# Redesigning a minibinder along the edge of a glycosyltransferase

The surface covered by this 72-residue minibinder centres on an exposed strand of a glycosyltransferase, with helices on either side and a loop at its far end. Such a strand offers backbone hydrogen bonds to a partner strand, while the side chains around it offer both greasy and polar contacts. All structures and effects on binding described here were computed, not measured.

Target sequence: MTHTIGIVAHTKRAEQAHRLMETVGAAYMSIDNGTLGCETNHRKVWQHLTRHNTNWLVVLEDDAIPCNNFRDQLDAALAVAPTPVVSLYLGRERPREYQQRIAKAADTTAHWLTCRRLLHAVGIAIHADLVPHMLNQLPNGKPIDEAISAWARHQGHTIAYTWPSLIDHADTPSLTGRRGPAPGRVAWRHGDRDQWTSDTHPL

Starting binder: QDDDDEPYVELYYGGPRGSVRVTEEEFWALWNAPRNDPAFANSILRRRARLSGAEASRILALLLRAARRASQ

Co-folded model of the target and the binder:
């Protein structure tokens, strides 16, 4: 196994988070009732994962929806990842300024879309060698995706997005545990591949 | 023993200790506990985190509130 998975969760989604932990075989889950807040909770999961000696450390949010055979897909994709900072999710709607760029790239045959910014926190994979340094340098007072994005840019790391996204987003209007189509806060393309290559397309 | 050998959950509940560490199976048992087996859930919390009975009851109350909200 070339990766270790941790989950960032809130008690409002505890059942969903438990199912996710079981489905993806996560080693750790940090579930917060709001005391920590989202940013601090993410930092705790990244910090815990550094105890593991796998090549990749992976953090999922509790409303992530994994693709079929997610563990195998993740191993295959990460084996050929073109950068050490990977997003498993590329969403519609936000941020608005990237939607036109993604739309132009949507018909690519490349397996990775690349850009300078980490746009989402739903599923992030970072090569384990980088994570202690990242944690030491992350700016405070920002959403975790923006903090990691700033750090990666300063270090000269391009962000690679799996195409399709290996993780979708369970954005429903209700927190009753139902999962329905989210009106725009979902992946542009969610799925899997028979094989993964390192081919990229810049956003 | 060795805490790294088994997947586990860290639960932040807003009390004086900050968090409690349980296995995945214990977490799921605690999630269901207020209705099914509150004595068993209390014993997990007392054993794992060495909580007083009052603090264990407080955590169970927080879990019940969260479960009720999730089932709306």
């Amino acid at each position: 196994m070339t990766h270790t998975i941790g989950i960032v969760a809130h008690t409002k989604r505890a059942e969903q988070a438990h199912r996710l932990m079981e489905t993806v075989g996560a080693a750790y889950m940090s579930i917060d009732n709001g005391t920590l807040g989202c940013e601090t909770n993410h930092r705790k999961v990244w910090q815990h994962l550094t105890r593991h000696n796998t090549n990749w450390l992976v953090v999922l949010e509790d409303d992530a929806i994994p693709c079929n055979n997610f563990r195998d897909q993740l191993d295959a994709a990460l084996a050929v990842a073109p950068t050490p900072v990977v997003s498993l999710y590329l969403g519609r709607e936000r941020p608005r300024e990237y939607q036109q760029r993604i739309a132009k790239a949507a018909d690519t045959t490349a397996h990775w879309l690349t850009c300078r910014r980490l746009l989402h926190a739903v599923g992030i994979a970072i090569h384990a060698d980088l994570v202690p340094h990242m944690l030491n340098q992350l700016p405070n007072g920002k959403p975790i995706d923006e903090a990691i994005s700033a750090w990666a840019r300063h270090q000269g790391h391009t962000i690679a997005y799996t195409w399709p996204s290996l993780i979708d987003h369970a954005d429903t209007p209700s927190l009753t545990g139902r999962r329905g189509p989210a009106p725009g806060r979902v992946a542009w393309r969610h799925g899997d591949r028979d094989q993964w290559t390192s081919d990229t397309h810049p956003l | 023993q060795d805490d790294d050998d088994e997947p586990y959950v860290e639960l932040y509940y807003g009390g004086p200790r900050g968090s409690v560490r349980v296995t995945e199976e214990e977490f799921w048992a605690l999630w269901n506990a207020p209705r099914n087996d509150p004595a068993f859930a209390n014993s997990i919390l007392r054993r794992r985190a060495r909580l007083s009975g009052a603090e264990a009851s407080r955590i169970l109350a927080l879990l019940l509130r969260a479960a009720r909200r999730a089932s709306q």

The target's strand ran from Tyr28 to Asp32, and the binder's first strand, residues 8 to 12, paired with it. The binder's first helix lay against the target helix bearing Ala14, Glu15, His18 and Met21. Each candidate was made from the best design so far and compared with it.

1. With V9W and E10W, the first candidate was predicted to bind much more weakly. Binder Val9 had nestled against target Met21 and Met29, while Glu10 hydrogen-bonded to target Tyr28 and paired with the strand's backbone. No reliable pose emerged, perhaps because adjacent tryptophans were too bulky for the middle of the paired strand.

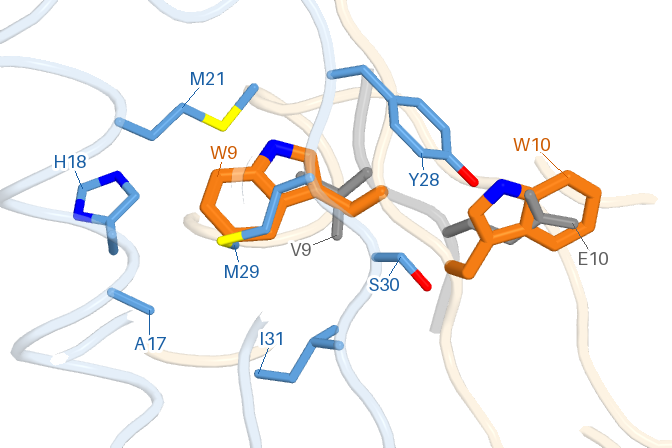
V9W and E10W laid onto the earlier pose near target Met21, Tyr28 and Met29, with old side chains gray, new ones orange and target residues blue. Throughout, dashed lines are the polar contacts of just the one model drawn; a bond that most other predictions lack is treated as absent in the text.

2. Y8V and L11I, both in the binder's first strand, gave a candidate predicted to bind more tightly. Val8 kept the backbone bonds to target Ala27 and Met29 and the packing on Tyr28, but gave up the tyrosine's contacts with His48 and Arg51. Ile11 touched target Ile31, as leucine had. The contacts did not explain the gain, though both new residues branch at the beta carbon, which tends to favor strands. Both were carried forward.

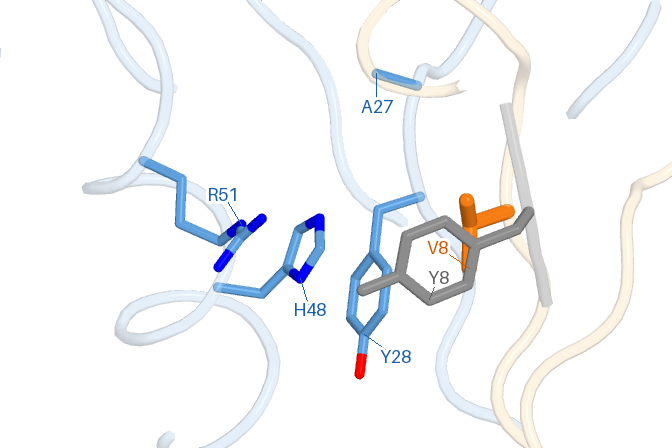
Y8V beside target Ala27, Tyr28, His48 and Arg51.

3. Predicted binding weakened with V8R and W31E. Arg8 reached target Met21 and Ala26 but lost valine's packing on Tyr28 and its backbone pairing with Ala27. In the binder's first helix, Trp31 had covered target Ala14 and Glu15, whereas glutamate only hydrogen-bonded to the Glu15 backbone. Either the looser pairing or the missing ring could have been responsible.

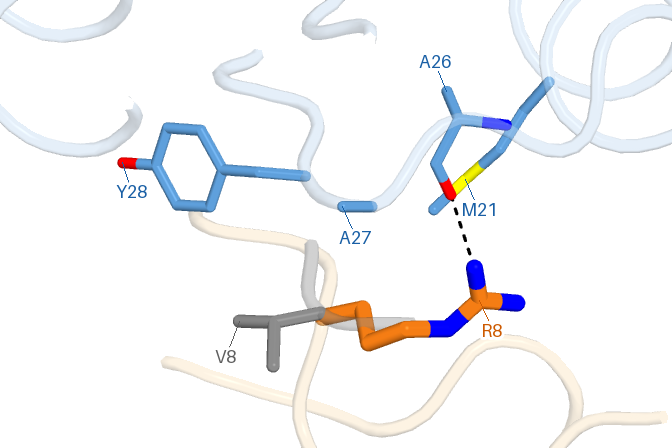
V8R with target Met21, Ala26, Ala27 and Tyr28.

4. Y13L and G14A, in the loop after the binder's first strand, were predicted to weaken binding. Tyr13 had made a backbone hydrogen bond to target Asn33, which Leu13 merely brushed. Ala14, like the glycine before it, hardly met target Thr35. The new nonpolar side chains apparently found little to grip on this polar loop.

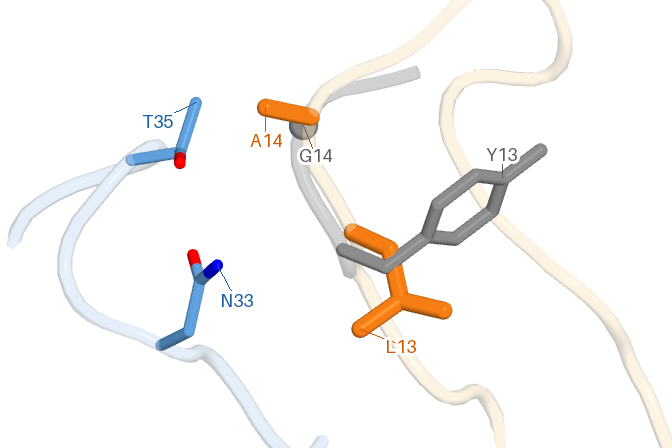
Y13L and G14A opposite target Asn33 and Thr35.

5. The loop replacements G14N and G18D led to tighter predicted binding. Where binder Gly14 had only grazed the target, Asn14 made backbone hydrogen bonds to Asn33 and Thr35, although binder Tyr12 lost its own bond to Asn33. Position 18 had no lasting contact before or after. Asparagine readily adopts turn conformations and may have settled the loop, but it was not tested alone. This became the best design so far.

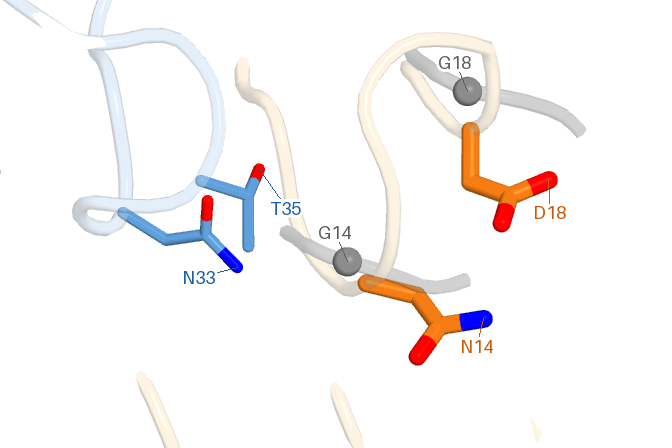
G14N and G18D, shown with target Asn33 and Thr35.

6. A candidate carrying E10D and P16I was predicted to bind more weakly. The shorter Asp10 preserved glutamate's contacts with target Tyr28 and the strand backbone, and Ile16 packed against target Leu36 and Lys44, which proline had scarcely reached. However, binder Asn14 lost its bonds to target Asn33 and Thr35. Removing the rigid proline may have rearranged the loop.

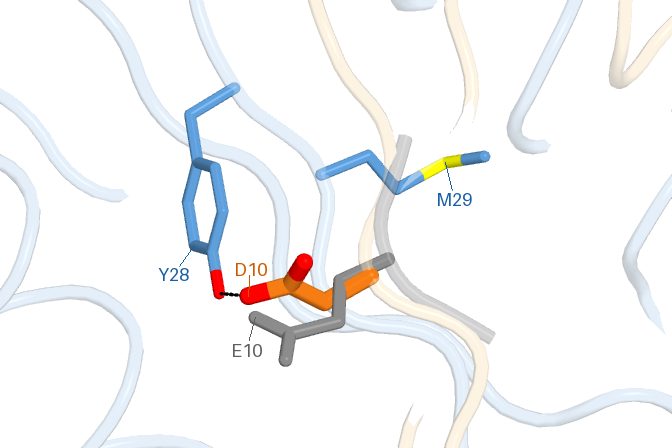
E10D next to target Tyr28 and Met29.

7. F27L and W31Y, in the binder's first helix, brought a large drop in predicted binding. Leu27 still met target His18 and Ile31, and Tyr31 still covered target Ala14 and Glu15, adding hydrogen bonds to their backbone. Elsewhere, binder Ala66 left target Thr11, and the bonding to target Asn33 shifted from binder Asn14 to Tyr12 and Tyr13. The smaller side chains may have filled the space less well despite keeping the same partners.

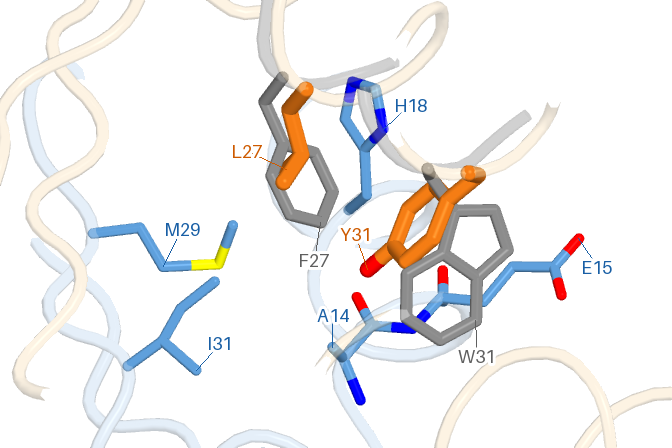
W31Y and F27L against target Ala14, Glu15, His18, Met29 and Ile31.

8. Pairing F27L with L62Y produced a candidate predicted to bind more weakly. Leu27 again kept phenylalanine's partners. In the binder's third helix, Leu62 had rested on target Thr11 and Asn33, but the larger tyrosine only skimmed Asn33, suggesting a poor fit. Binder Asn14 also ceded its target bonds to neighboring residues. F27L was a suspect in both this candidate and the previous one, though never isolated.

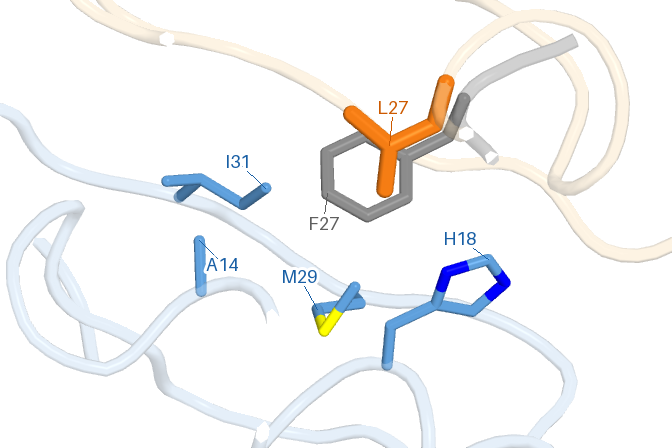
F27L among target Ala14, His18, Met29 and Ile31.

9. Binding was predicted to be much weaker with P7M and E10L, and no dependable pose was found. Binder Pro7, just before the strand, had been only loosely in touch with the target. Glu10 had hydrogen-bonded to target Tyr28, which a leucine side chain cannot do. As in the first candidate, a hydrophobic residue at position 10 accompanied loss of the pose, hinting that this site preferred a polar one.

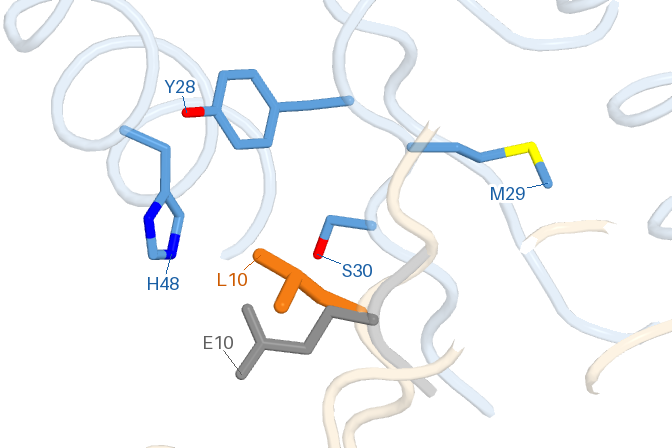
E10L near target Tyr28, Met29, Ser30 and His48.

10. I59V and R69S, both in the binder's third helix, were predicted to tighten binding. Position 59 made no steady contact with either side chain. Arg69 had brushed target Lys12, and serine stayed clear. Removing a positive charge near that lysine might have helped, but the contacts offered no firm explanation. Both replacements were kept.

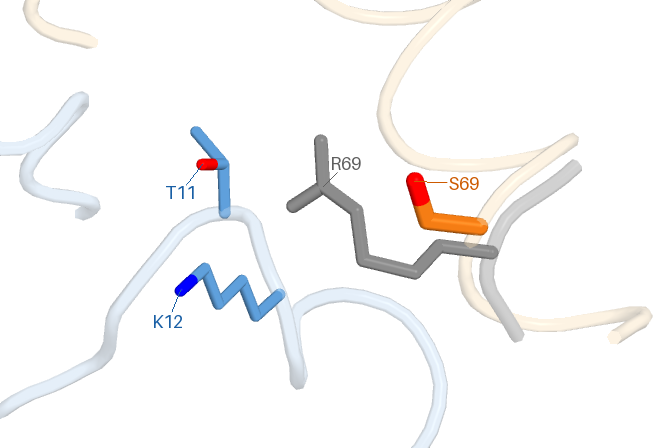
R69S with target Thr11 and Lys12.

11. The combination of P7A, V8L and Y12D was predicted to bind far more weakly. Ala7 remained peripheral, and Leu8 kept the backbone pairing but lost valine's packing on target Tyr28. Binder Tyr12 had lain against target Leu36 and Lys44. Aspartate kept Leu36 and bonded to Thr35, but lost Lys44 and put a negative charge beside target Asp32, a plausible source of repulsion. Binder Asn14 lost its target bonds too.

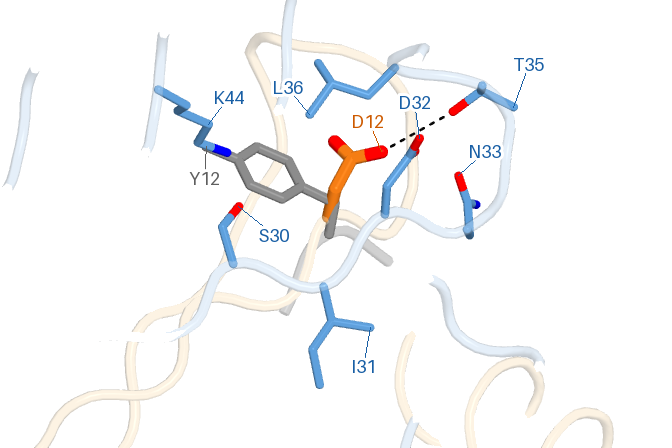
Y12D surrounded by target Asp32, Thr35, Leu36 and Lys44.

12. With V8A and A66V, predicted binding was weaker. Ala8 still paired with the target backbone but no longer packed on Tyr28. Val66, in the binder's third helix, touched target Thr11 just as alanine had, while binder Trp31 slipped off target Glu15. Arginine, leucine and alanine at position 8 had now all lost the Tyr28 contact, suggesting that valine's shape suited the spot.

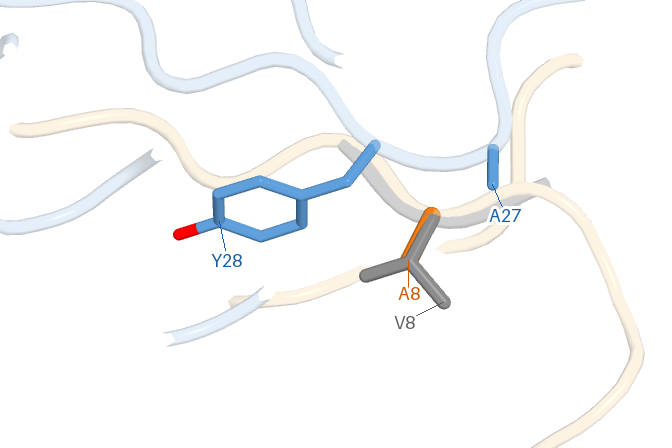
V8A alongside target Ala27 and Tyr28.

13. Y12H, E24S and P34V together were predicted to bind more tightly. His12 retained tyrosine's backbone bond to target Ile31 and its packing on Leu36 and Lys44, added packing on Ile31 and Asp32, and hydrogen-bonded to Ser30. In the binder's first helix, Ser24 kept contact with target His18 and Met21 while removing a negative charge near Glu22. Position 34 stayed off the interface. Binder Glu10 also packed on target Lys44, and Trp31 bonded to target Glu15. The compact polar ring and the reduced repulsion could both have helped, and all three replacements were carried forward.

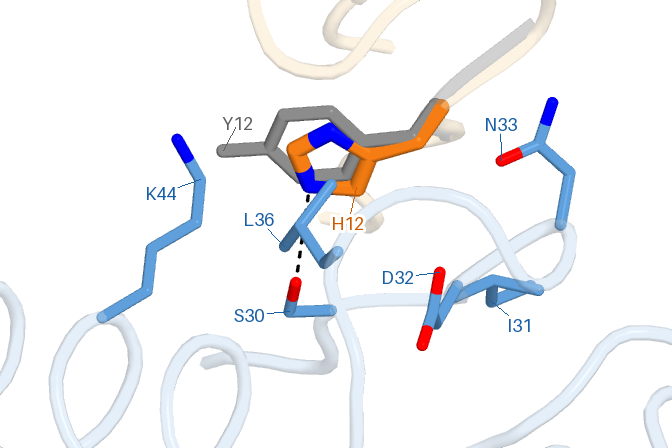
Y12H amid target Ser30, Ile31, Asp32, Leu36 and Lys44.

14. H12V, Y13T and F27E gave much weaker predicted binding, with no trustworthy pose. Binder Tyr13 had been marginal, but valine could not supply the His12 side-chain bond to target Ser30. Glutamate also put a charge where binder Phe27 had packed on target His18 and Ile31. Either change could have undermined the interface.

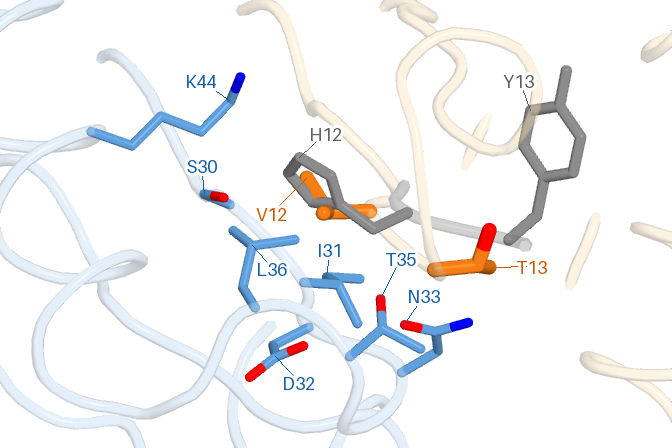
H12V and Y13T laid onto the earlier pose near target Ser30, Asp32, Asn33 and Leu36.

15. For P7M, E10K and R21V, the prediction was weaker binding. Met7 gained packing on target Met21, and Val21, in the binder's second strand, lost arginine's faint contacts. Lys10 kept the strand pairing but forfeited glutamate's hydrogen bond to target Tyr28 and its salt bridge with Lys44. That charge reversal was a likely cost, and binder Asn14 also let go of the target loop.

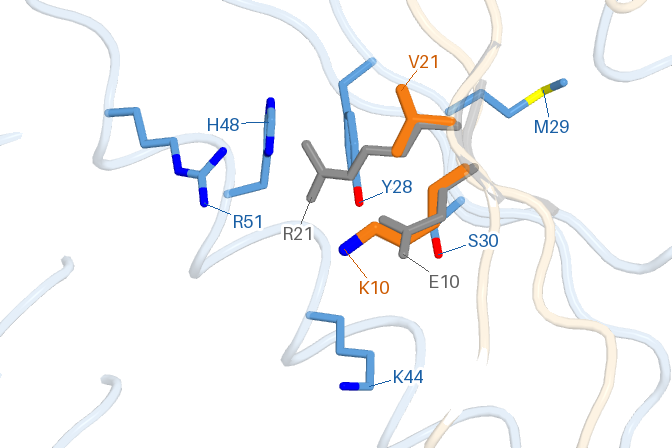
E10K and R21V with target Tyr28, Lys44, His48 and Arg51.

16. A candidate with V9I and F27T was predicted to bind more weakly. Ile9 kept valine's contacts with target Met21, Met29 and Ile31 and added His18. Thr27 touched target His18 but no longer reached Ile31, and binder His12 lost its bond to target Ser30. The extra carbon at position 9 probably could not make up for the missing aromatic ring.

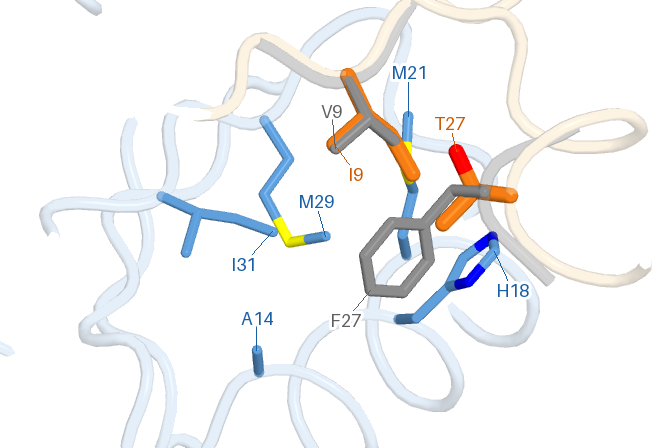
V9I and F27T facing target His18, Met21, Met29 and Ile31.

17. P7A and Y13Q lowered predicted binding sharply. Ala7 packed on target Ala27, and Gln13 made backbone bonds to target Asn33 and Thr35, where the old residues had barely made contact. Binder Gly15 and Pro16 gained contacts as well. Meanwhile, binder Glu10 lost its packing on target Lys44, His12 left target Asp32, and Asn14 lost its bond to Asn33. The loop seemed to have shifted at its neighbors' expense, though the contacts did not account for so large a drop.

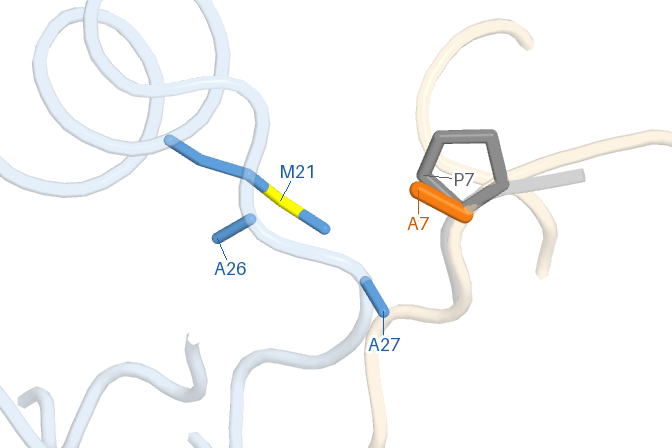
P7A beside target Met21, Ala26 and Ala27.

The best design overall was candidate 13, which accumulated Y8V, L11I, Y12H, G14N, G18D, E24S, P34V, I59V and R69S. It had a confidently modelled interface and was predicted to bind much more tightly than the starting design.

Final binder: QDDDDEPVVEIHYNGPRDSVRVTSEEFWALWNAVRNDPAFANSILRRRARLSGAEASRVLALLLRAARSASQ

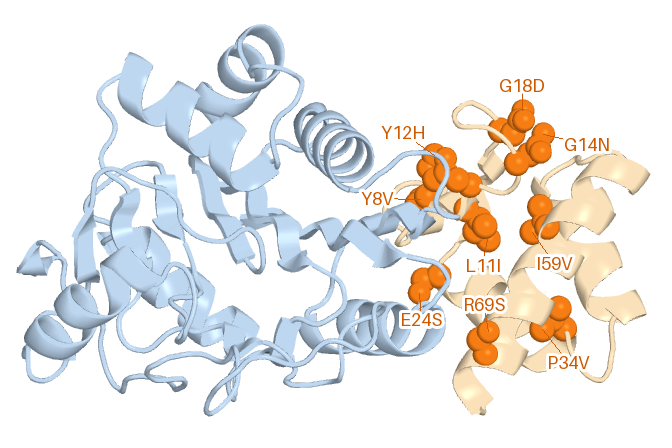
The final complex, with the target pale blue, the binder pale orange and side chains that differ from the start as orange spheres.

Since replacements always came in groups, the preferences at single positions remain inferences. The predictions favored a binder strand paired with target Ala27, Met29 and Ile31. Along it, they favored valine at binder position 8 against target Tyr28, a compact hydrophobic residue at 9 against Met21 and Met29, glutamate at 10 for Tyr28 and Lys44, and histidine at 12 between Ser30 and Leu36. Just beyond, they favored a loop holding Asn14 against target Asn33 and Thr35.

On the binder's helices, the predictions favored a small uncharged residue at 24, near target Glu22, and large aromatics at 27 and 31 over target Ile31, His18, Ala14 and Glu15. Binder Trp28, never varied, shared that surface, while Leu62 and Ala66 covered target Thr11. The predictions argued against hydrophobic or positive side chains at binder position 10, a negative charge beside target Asp32, smaller side chains at binder positions 27 and 31, and new peripheral contacts gained at the cost of these central ones.